# Nanobody design against a bacterial thioredoxin-like fold domain-containing protein

Target sequence: MENIAWTIKMFILKRQPGPGGYTCCGPIGQTSEQIQDLQAAIESATGCQVEVYNVGRFGAEQPPRMVVDLMSTLGIKALPIVIMNDEAVSIGKVTPEPIIAAIKAKLAA

Starting nanobody, numbered sequentially along the chain: QVQLVESGGGLVQVGGSLRLSCVVSGSVGSDYDMGWYRQAPGKRREMVADINRGGGAEYAGSVKGRFTISRDNAKKTSYLQMNNVKPEDTGVYYCRLDGWKEYWGQGTQVTVSS

In silico complex, binder last:
Amino acid sequence: MENIAWTIKMFILKRQPGPGGYTCCGPIGQTSEQIQDLQAAIESATGCQVEVYNVGRFGAEQPPRMVVDLMSTLGIKALPIVIMNDEAVSIGKVTPEPIIAAIKAKLAA
Amino acid sequence: QVQLVESGGGLVQVGGSLRLSCVVSGSVGSDYDMGWYRQAPGKRREMVADINRGGGAEYAGSVKGRFTISRDNAKKTSYLQMNNVKPEDTGVYYCRLDGWKEYWGQGTQVTVSS
């Protein structure tokens, strides 16, 4: 463990308003509130700072290659992708408990 | 390093006007929305206005018709024109940028005096 709490990067797809935010199977992505609640729960339980990135806003600029590769393989269900020290520690978990457990396991290593 | 700097806050009389500015420094790409939020003492932060990259704007019902948001993409700046201000408009106004990551300014105080 270094001198400060780890910074964790969480890549998500934020739900767009209007018809573009839905499929035949329901809405795409998470609401701002869902993302904020997830971020707060992880930060509170782990003491780490969580930076949230919206993959829908990168445009011509690409997300990190690891994120691109995971999404190419698993599609949108790879999200959220949680990265710690350039390693994906959680993929596709939408609730805080498994994400927190994965982060804590990484911190103990 | 991305930084949002608000300016233009201060004291304004009821019924008066004030213009807030927010300048973005650093790299944020080109695909982002900008907005203004406010927080009165003892209250939660609330949305005031939001503007997408194409200029489409949305407003809180309490400010619709009185406030106007605009942006200058070349200057990476958003503006909030506050007209016919009311005492309930008093609070700290925060600039927001919602792009690949969400960014917030430190806030600028607006005080509406009677």

All structures and binding effects here are predictions from computer-modelled interfaces, not measurements.

1. D31W, W100M and K101F together were predicted to impair binding. In the starting nanobody, D31 in CDR1 formed a salt bridge with target R57. In CDR3, W100 lay against target R57, F58 and E61, and K101 paired with target E51. The mutant could not be placed reliably on the target, perhaps because it gave up both charge pairs and a large ring. The starting design remained the current lead.

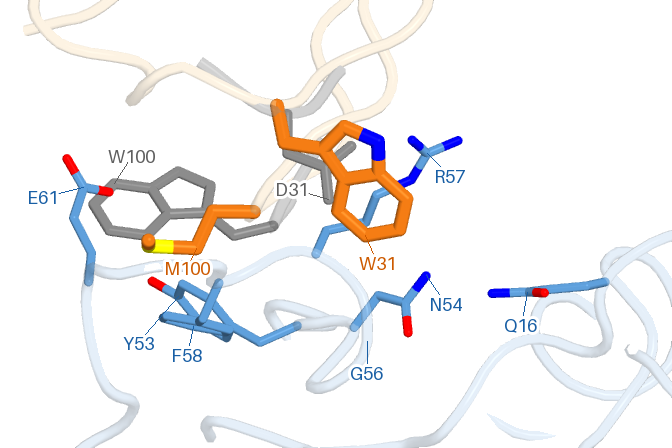
W100M and D31W laid onto the earlier pose near target N54, R57, F58 and E61, with old side chains gray, new ones orange and target residues blue. These views use one predicted model apiece and draw its polar contacts as dashes; only those that persist from model to model count as bonds in the text.

2. G99N, W100Y and E102D, all in CDR3, were predicted to improve binding greatly. Y100 kept tryptophan's contacts, including a backbone hydrogen bond with target N54, and also reached target Y53, P63 and the backbone of Q62. Positions 99 and 102 only grazed the target before and after. The pose shifted, bringing binder D33 to target K14 and P17, and framework Y37 to target Q36. Tyrosine's fit was a plausible cause, though it was not tested alone. This mutant became the current lead.

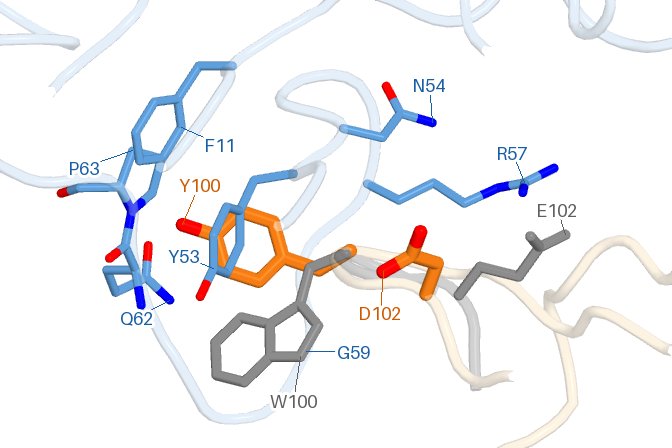
W100Y and E102D with target Y53, N54, R57, Q62 and P63.

3. D50S, G56L, Y100P and K101N were predicted to impair binding severely, and no dependable pose emerged. In the current lead, D50 in CDR2 formed a salt bridge with target K14 and a hydrogen bond with S32, while K101 now paired with target E61. Both charges were removed. Proline also lacks the ring surface of Y100 and the backbone NH that may have helped it bond to target N54.

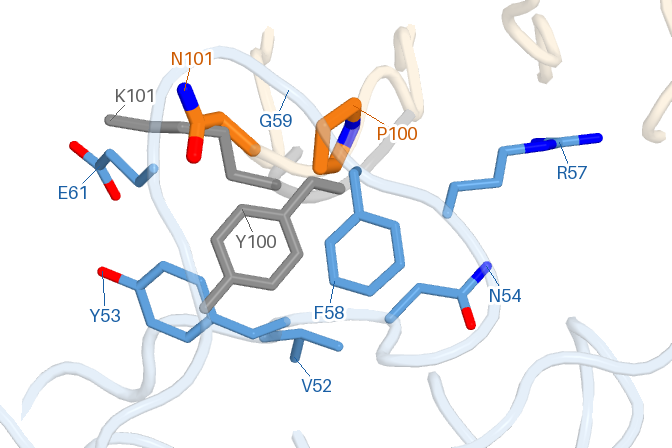
Y100P and K101N laid onto the earlier pose beside target Y53, N54, R57 and E61.

4. With D33N, G56E and D102E, predicted binding was much impaired. Binder D33 had bridged target K14 and R57, and asparagine has a similar shape but no charge to offer them. G56 and D102 had been marginal contacts. The lost charge was a reasonable suspect, but the model gave no trustworthy complex to inspect.

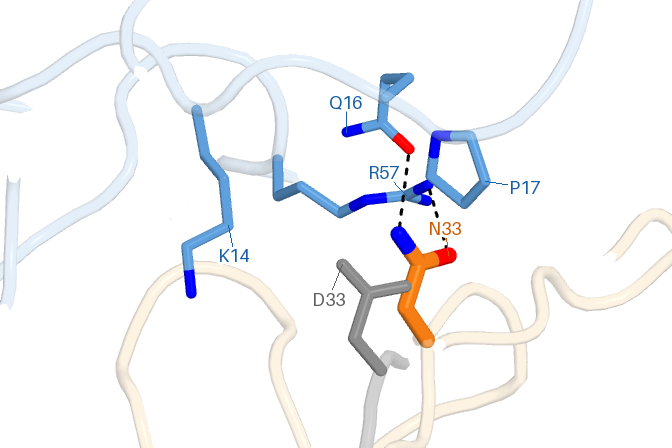
D33N with target K14, Q16, P17 and R57.

5. D50W, Y100N and D102F were also predicted to impair binding heavily. A bulky neutral ring replaced the acid that paired with target K14, and a short amide replaced the tyrosine spread across target Y53, R57 and F58. The pose was too uncertain to show what phenylalanine did at 102.

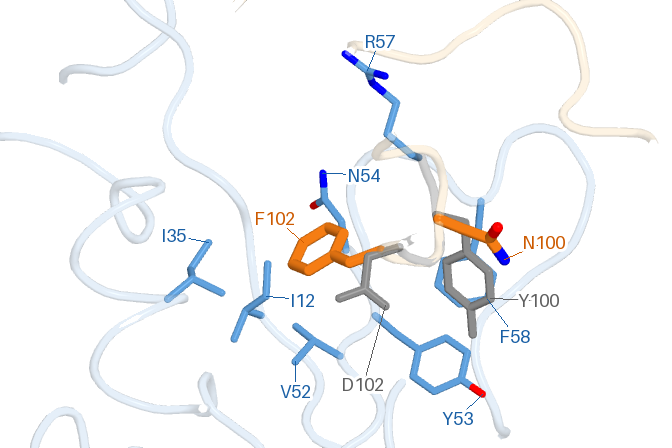
Y100N and D102F with target V52, Y53, N54, R57 and F58.

6. Combining A57V, Y100E and K101W brought a large predicted impairment of binding. Binder A57 in CDR2 had only brushed target G18. The other mutations put an acid where Y100 had rested on target E61 and removed the lysine paired with that same glutamate. Charge repulsion may have contributed, although no reliable pose was found.

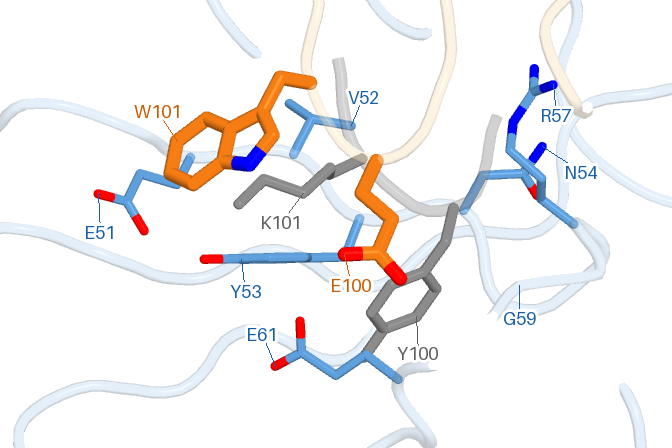
Y100E and K101W with target E51, Y53, R57 and E61.

7. D102H alone was predicted to improve binding substantially. Aspartate had hardly reached target Q39 and V52, whereas histidine packed against V52, suggesting that this hydrophobic strand residue suited a ring better than a short acid. Binder R96 gained a hydrogen bond to target Q36, and the backbone of binder D98 gained one to R57. Among the losses was a salt bridge from framework R45 to target E43. The mutant took over as the current lead.

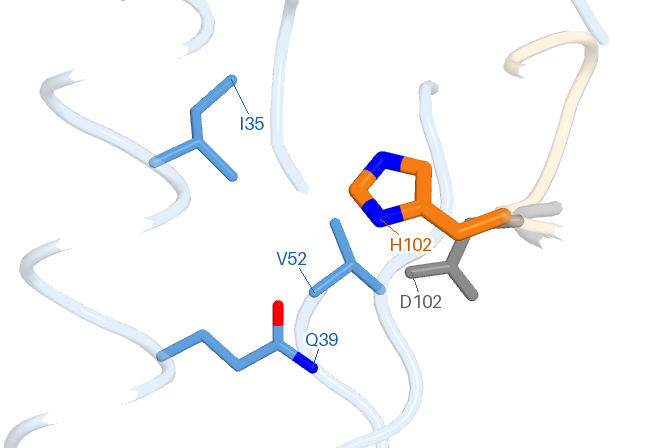
D102H with target I35, Q39 and V52.

8. Y32M, G56F, E58S and H102Y were predicted to impair binding sharply. Y102 added a backbone hydrogen bond with target V52 and packing on N54, and position 32 stayed peripheral. In CDR2, F56 met target P17, but S58 lost the contact that E58 had made there. Binder D33, D50 and N52 also lost contacts with P17. Disruption around this target loop may have outweighed any benefit at 102.

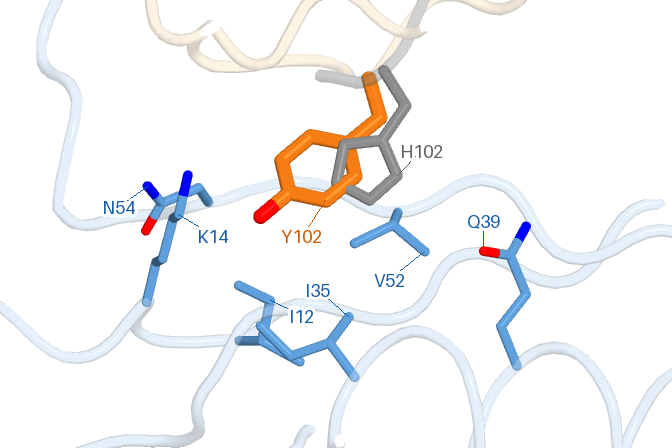
H102Y with target I12, K14, I35, V52 and N54.

9. For D33Q, A57P, E58R and D98N, the prediction was strongly impaired binding, with no credible pose. Binder D33 and D98 had both formed salt bridges with target K14, and both became neutral. In CDR2, E58 beside target P17 turned positive, and proline constrained the neighbouring backbone. The mutant probably matched the basic patch around target K14 and R57 poorly.

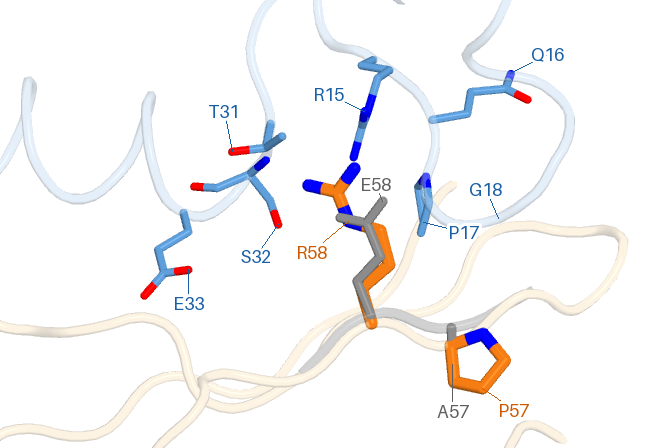
E58R and A57P laid onto the earlier pose near target R15, P17, G18 and S32.

10. I51W, G56F and A57G, all in CDR2, were predicted to impair binding considerably. The original residues had only skimmed the target's P17 loop. F56 now packed on P17, G57 stayed marginal and W51 made no lasting contact. Binder M47 and E58 picked up target S32, but D33, D50 and N52 lost contacts with P17, as in mutant 8. Both mutants carried G56F, so its bulk may have displaced the loop.

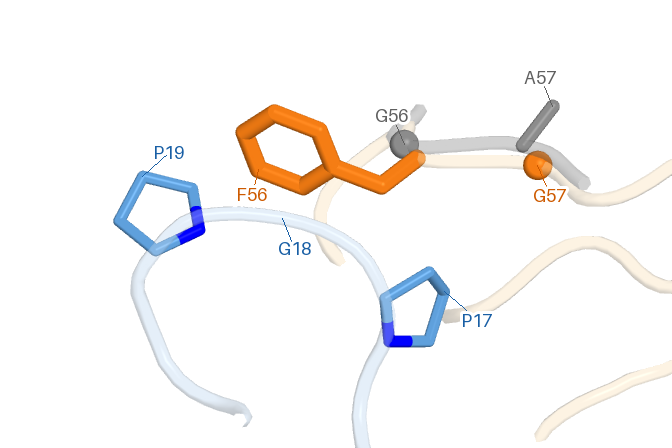
G56F and A57G with target P17, G18 and P19.

11. D33T, G56S and H102G led to a major predicted impairment of binding. Threonine could not replace the salt bridges from binder D33 to target K14 and R57, and glycine left no side chain to cover target V52. Either loss could have mattered, and the complex was not modelled well enough to distinguish them or judge S56.

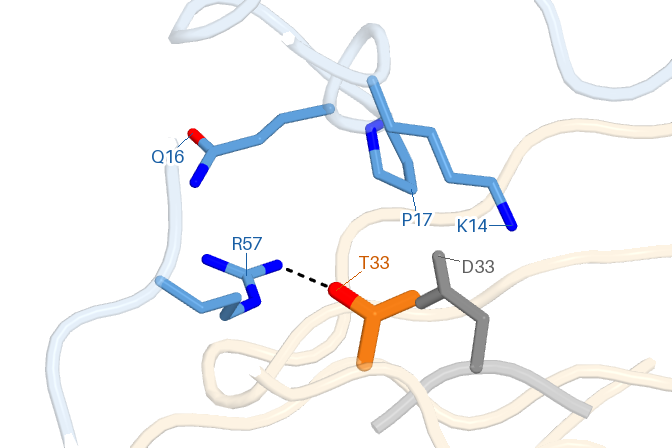
D33T with target K14, Q16, P17 and R57.

12. G29P, S30D, N99G and H102F were predicted to improve binding. F102 kept histidine's packing on target V52, added a backbone hydrogen bond with it and reached N54. Binder Y100 gained packing on target N54 and P63, and D98 on K14. Positions 29 and 30 in CDR1 had no steady contact before or after, and the restored G99 remained marginal. The contacts pointed to F102, though the others could have influenced loop shape. All the mutations passed into the current lead.

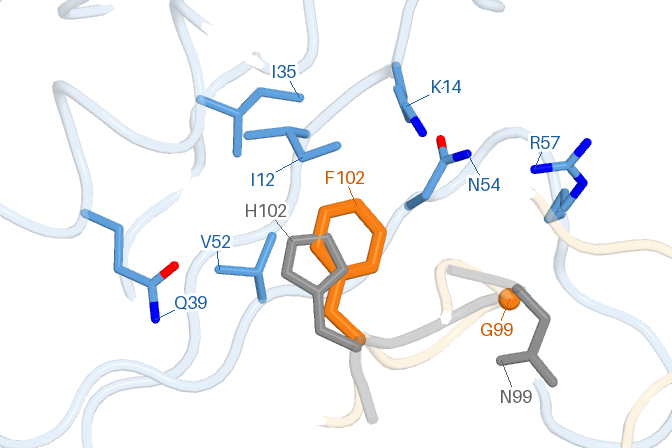
H102F and N99G with target I35, V52, N54 and R57.

13. A57W, Y100M and F102I were predicted to impair binding markedly. W57 gained a backbone hydrogen bond with target G18, and both CDR3 positions kept theirs. However, M100 no longer packed on target Y53, N54 or P63, and I102 no longer packed on N54. Framework R44 also left target A40 and A41. Backbone pairing apparently did not make up for the lost aromatic surface.

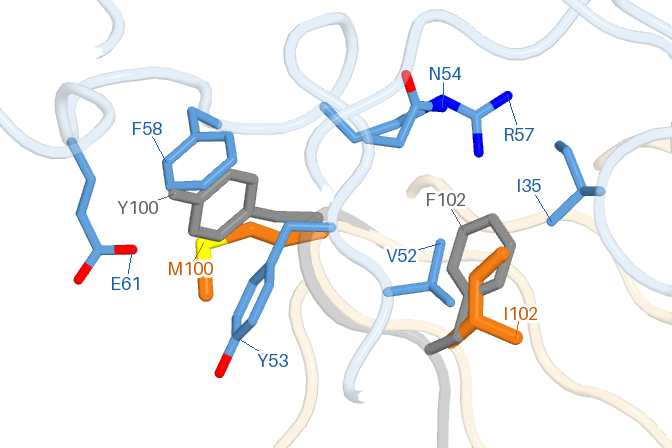
Y100M and F102I with target V52, Y53, N54, R57 and F58.

14. Predicted binding was greatly impaired by D31N, E58I and F102L. N31 exchanged a salt bridge with target R57 for hydrogen bonds and packing, while I58 lost touch with target P17. L102 retained phenylalanine's contacts with target V52 and N54. Elsewhere, binder D33 came off P17 and R44 came off A40 and A41. The lost charge and looser hold on P17 were possible causes, and leucine's share was unclear.

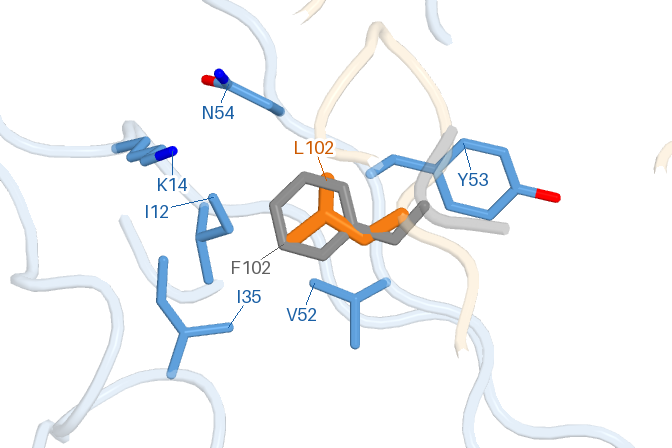
F102L with target I12, I35, V52 and N54.

15. D33Q, D50Y, N52V and R96E were predicted to impair binding by a wide margin. Binder R96 had sat near the like-charged target K14, and E96 turned that proximity into a salt bridge. But Q33 and Y50 gave up their own bridges to K14, Q33 also lost the bridge to R57, and V52 in CDR2 could not hydrogen-bond to the backbone of target P17 as asparagine had. The new charge pair seemed insufficient to replace that network.

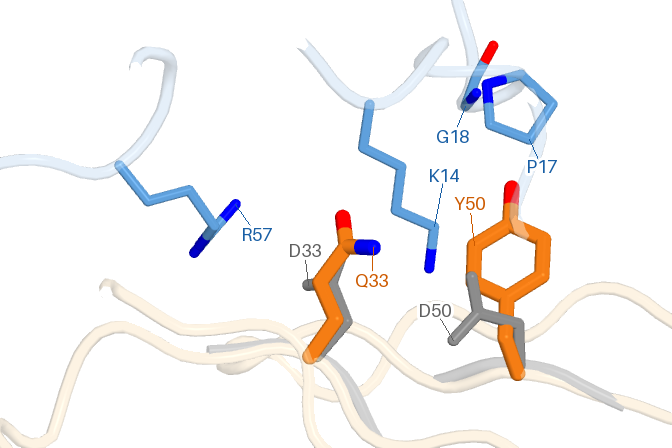
D50Y and D33Q, with the old binder laid onto the new pose, near target K14, P17 and R57.

16. Y32W, G99H and Y100N produced a steep predicted impairment of binding. Positions 32 and 99 still only skirted target R57. N100 formed hydrogen bonds with target N54, R57 and E61, but of tyrosine's broad packing it retained only F58. This part of the target appeared to reward coverage by a ring more than extra polar bonds.

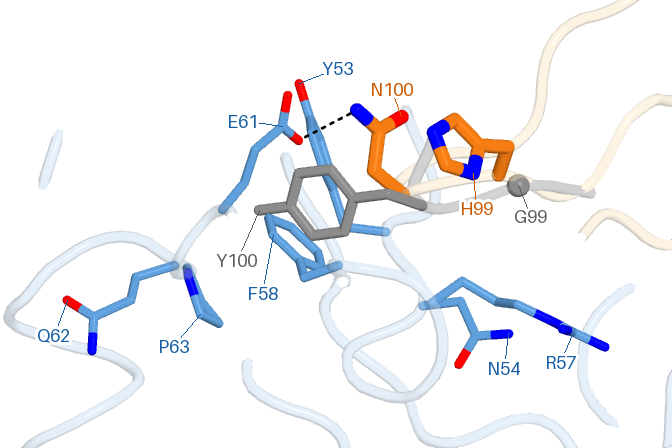
Y100N and G99H with target Y53, N54, R57, F58 and E61.

17. F102V on its own was predicted to impair binding strongly. Valine kept the backbone hydrogen bond and packing with target V52 but no longer packed on N54. Framework R44 lost target A40, and extra contacts between binder D31 and target R57 did not compensate. This mutant isolated the value of F102: a small branched side chain probably covered too little of the site.

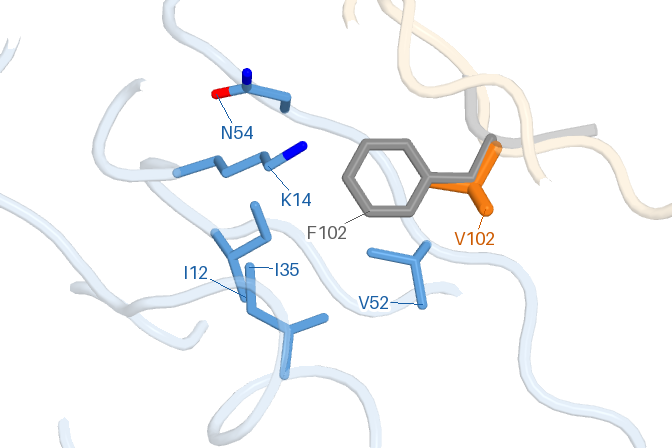
F102V with target I12, I35, V52 and N54.

18. D33G, G99N, Y100R and F102V were predicted to impair binding drastically, and no convincing pose was obtained. The mutant lost the acid between target K14 and R57 along with the rings at 100 and 102, and introduced an arginine where tyrosine had lain against R57. N99 had been tolerated in earlier leads and was the least likely cause.

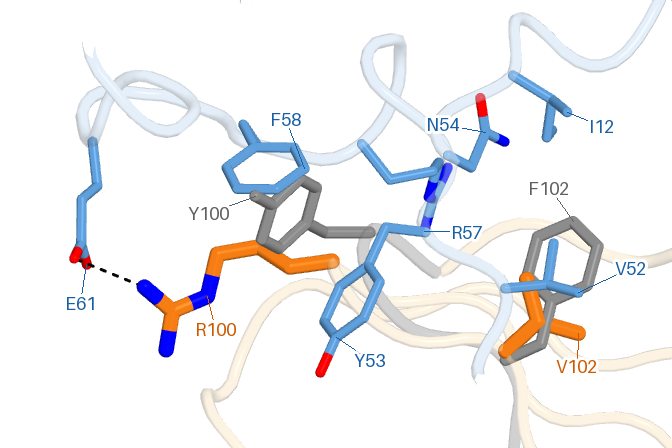
Y100R and F102V with target V52, Y53, N54, R57 and F58.

Mutant 12 was the best design overall, with a confidently modelled interface and much better predicted binding than the start. Its net mutations were G29P, S30D, W100Y and E102F.

Final sequence: QVQLVESGGGLVQVGGSLRLSCVVSGSVPDDYDMGWYRQAPGKRREMVADINRGGGAEYAGSVKGRFTISRDNAKKTSYLQMNNVKPEDTGVYYCRLDGYKFYWGQGTQVTVSS

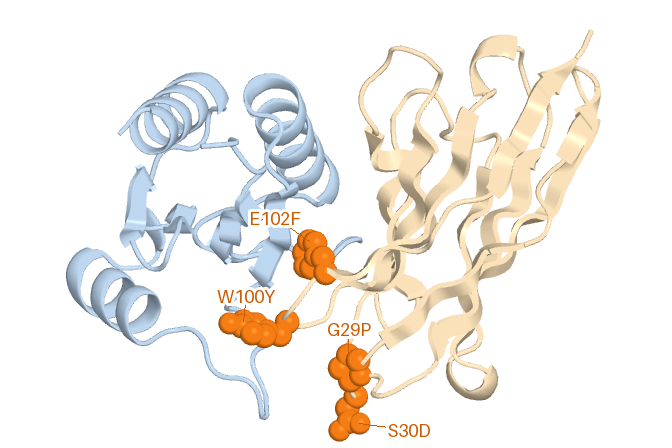
The final complex, with the target pale blue, the binder pale orange and side chains that differ from the start as orange spheres.

The predictions favored a CDR3 that paired its backbone with target V52 and N54 and covered the surrounding surface with aromatic rings. At binder position 100, the preferred residue was tyrosine, spanning target Y53, N54, R57, F58, E61 and P63. At 102 it was phenylalanine, packed on target V52 and N54, and single mutations there favored histidine over aspartate and phenylalanine over valine. Between the rings, K101 supplied a positive charge for target E51.

The models also favored keeping binder D31, D33, D50 and D98 acidic, facing target K14 and R57, and keeping N52 and E58 against target P17. Framework Y37, R44, R45 and W104 met the target helix around Q36, A40 and A41. The changes to avoid were neutralizing those acids, adding bulk at binder G56, and replacing either CDR3 ring with a small or non-aromatic side chain. Apart from position 102, these preferences rested on modelled contacts and combined mutations, so each residue's own contribution remained uncertain.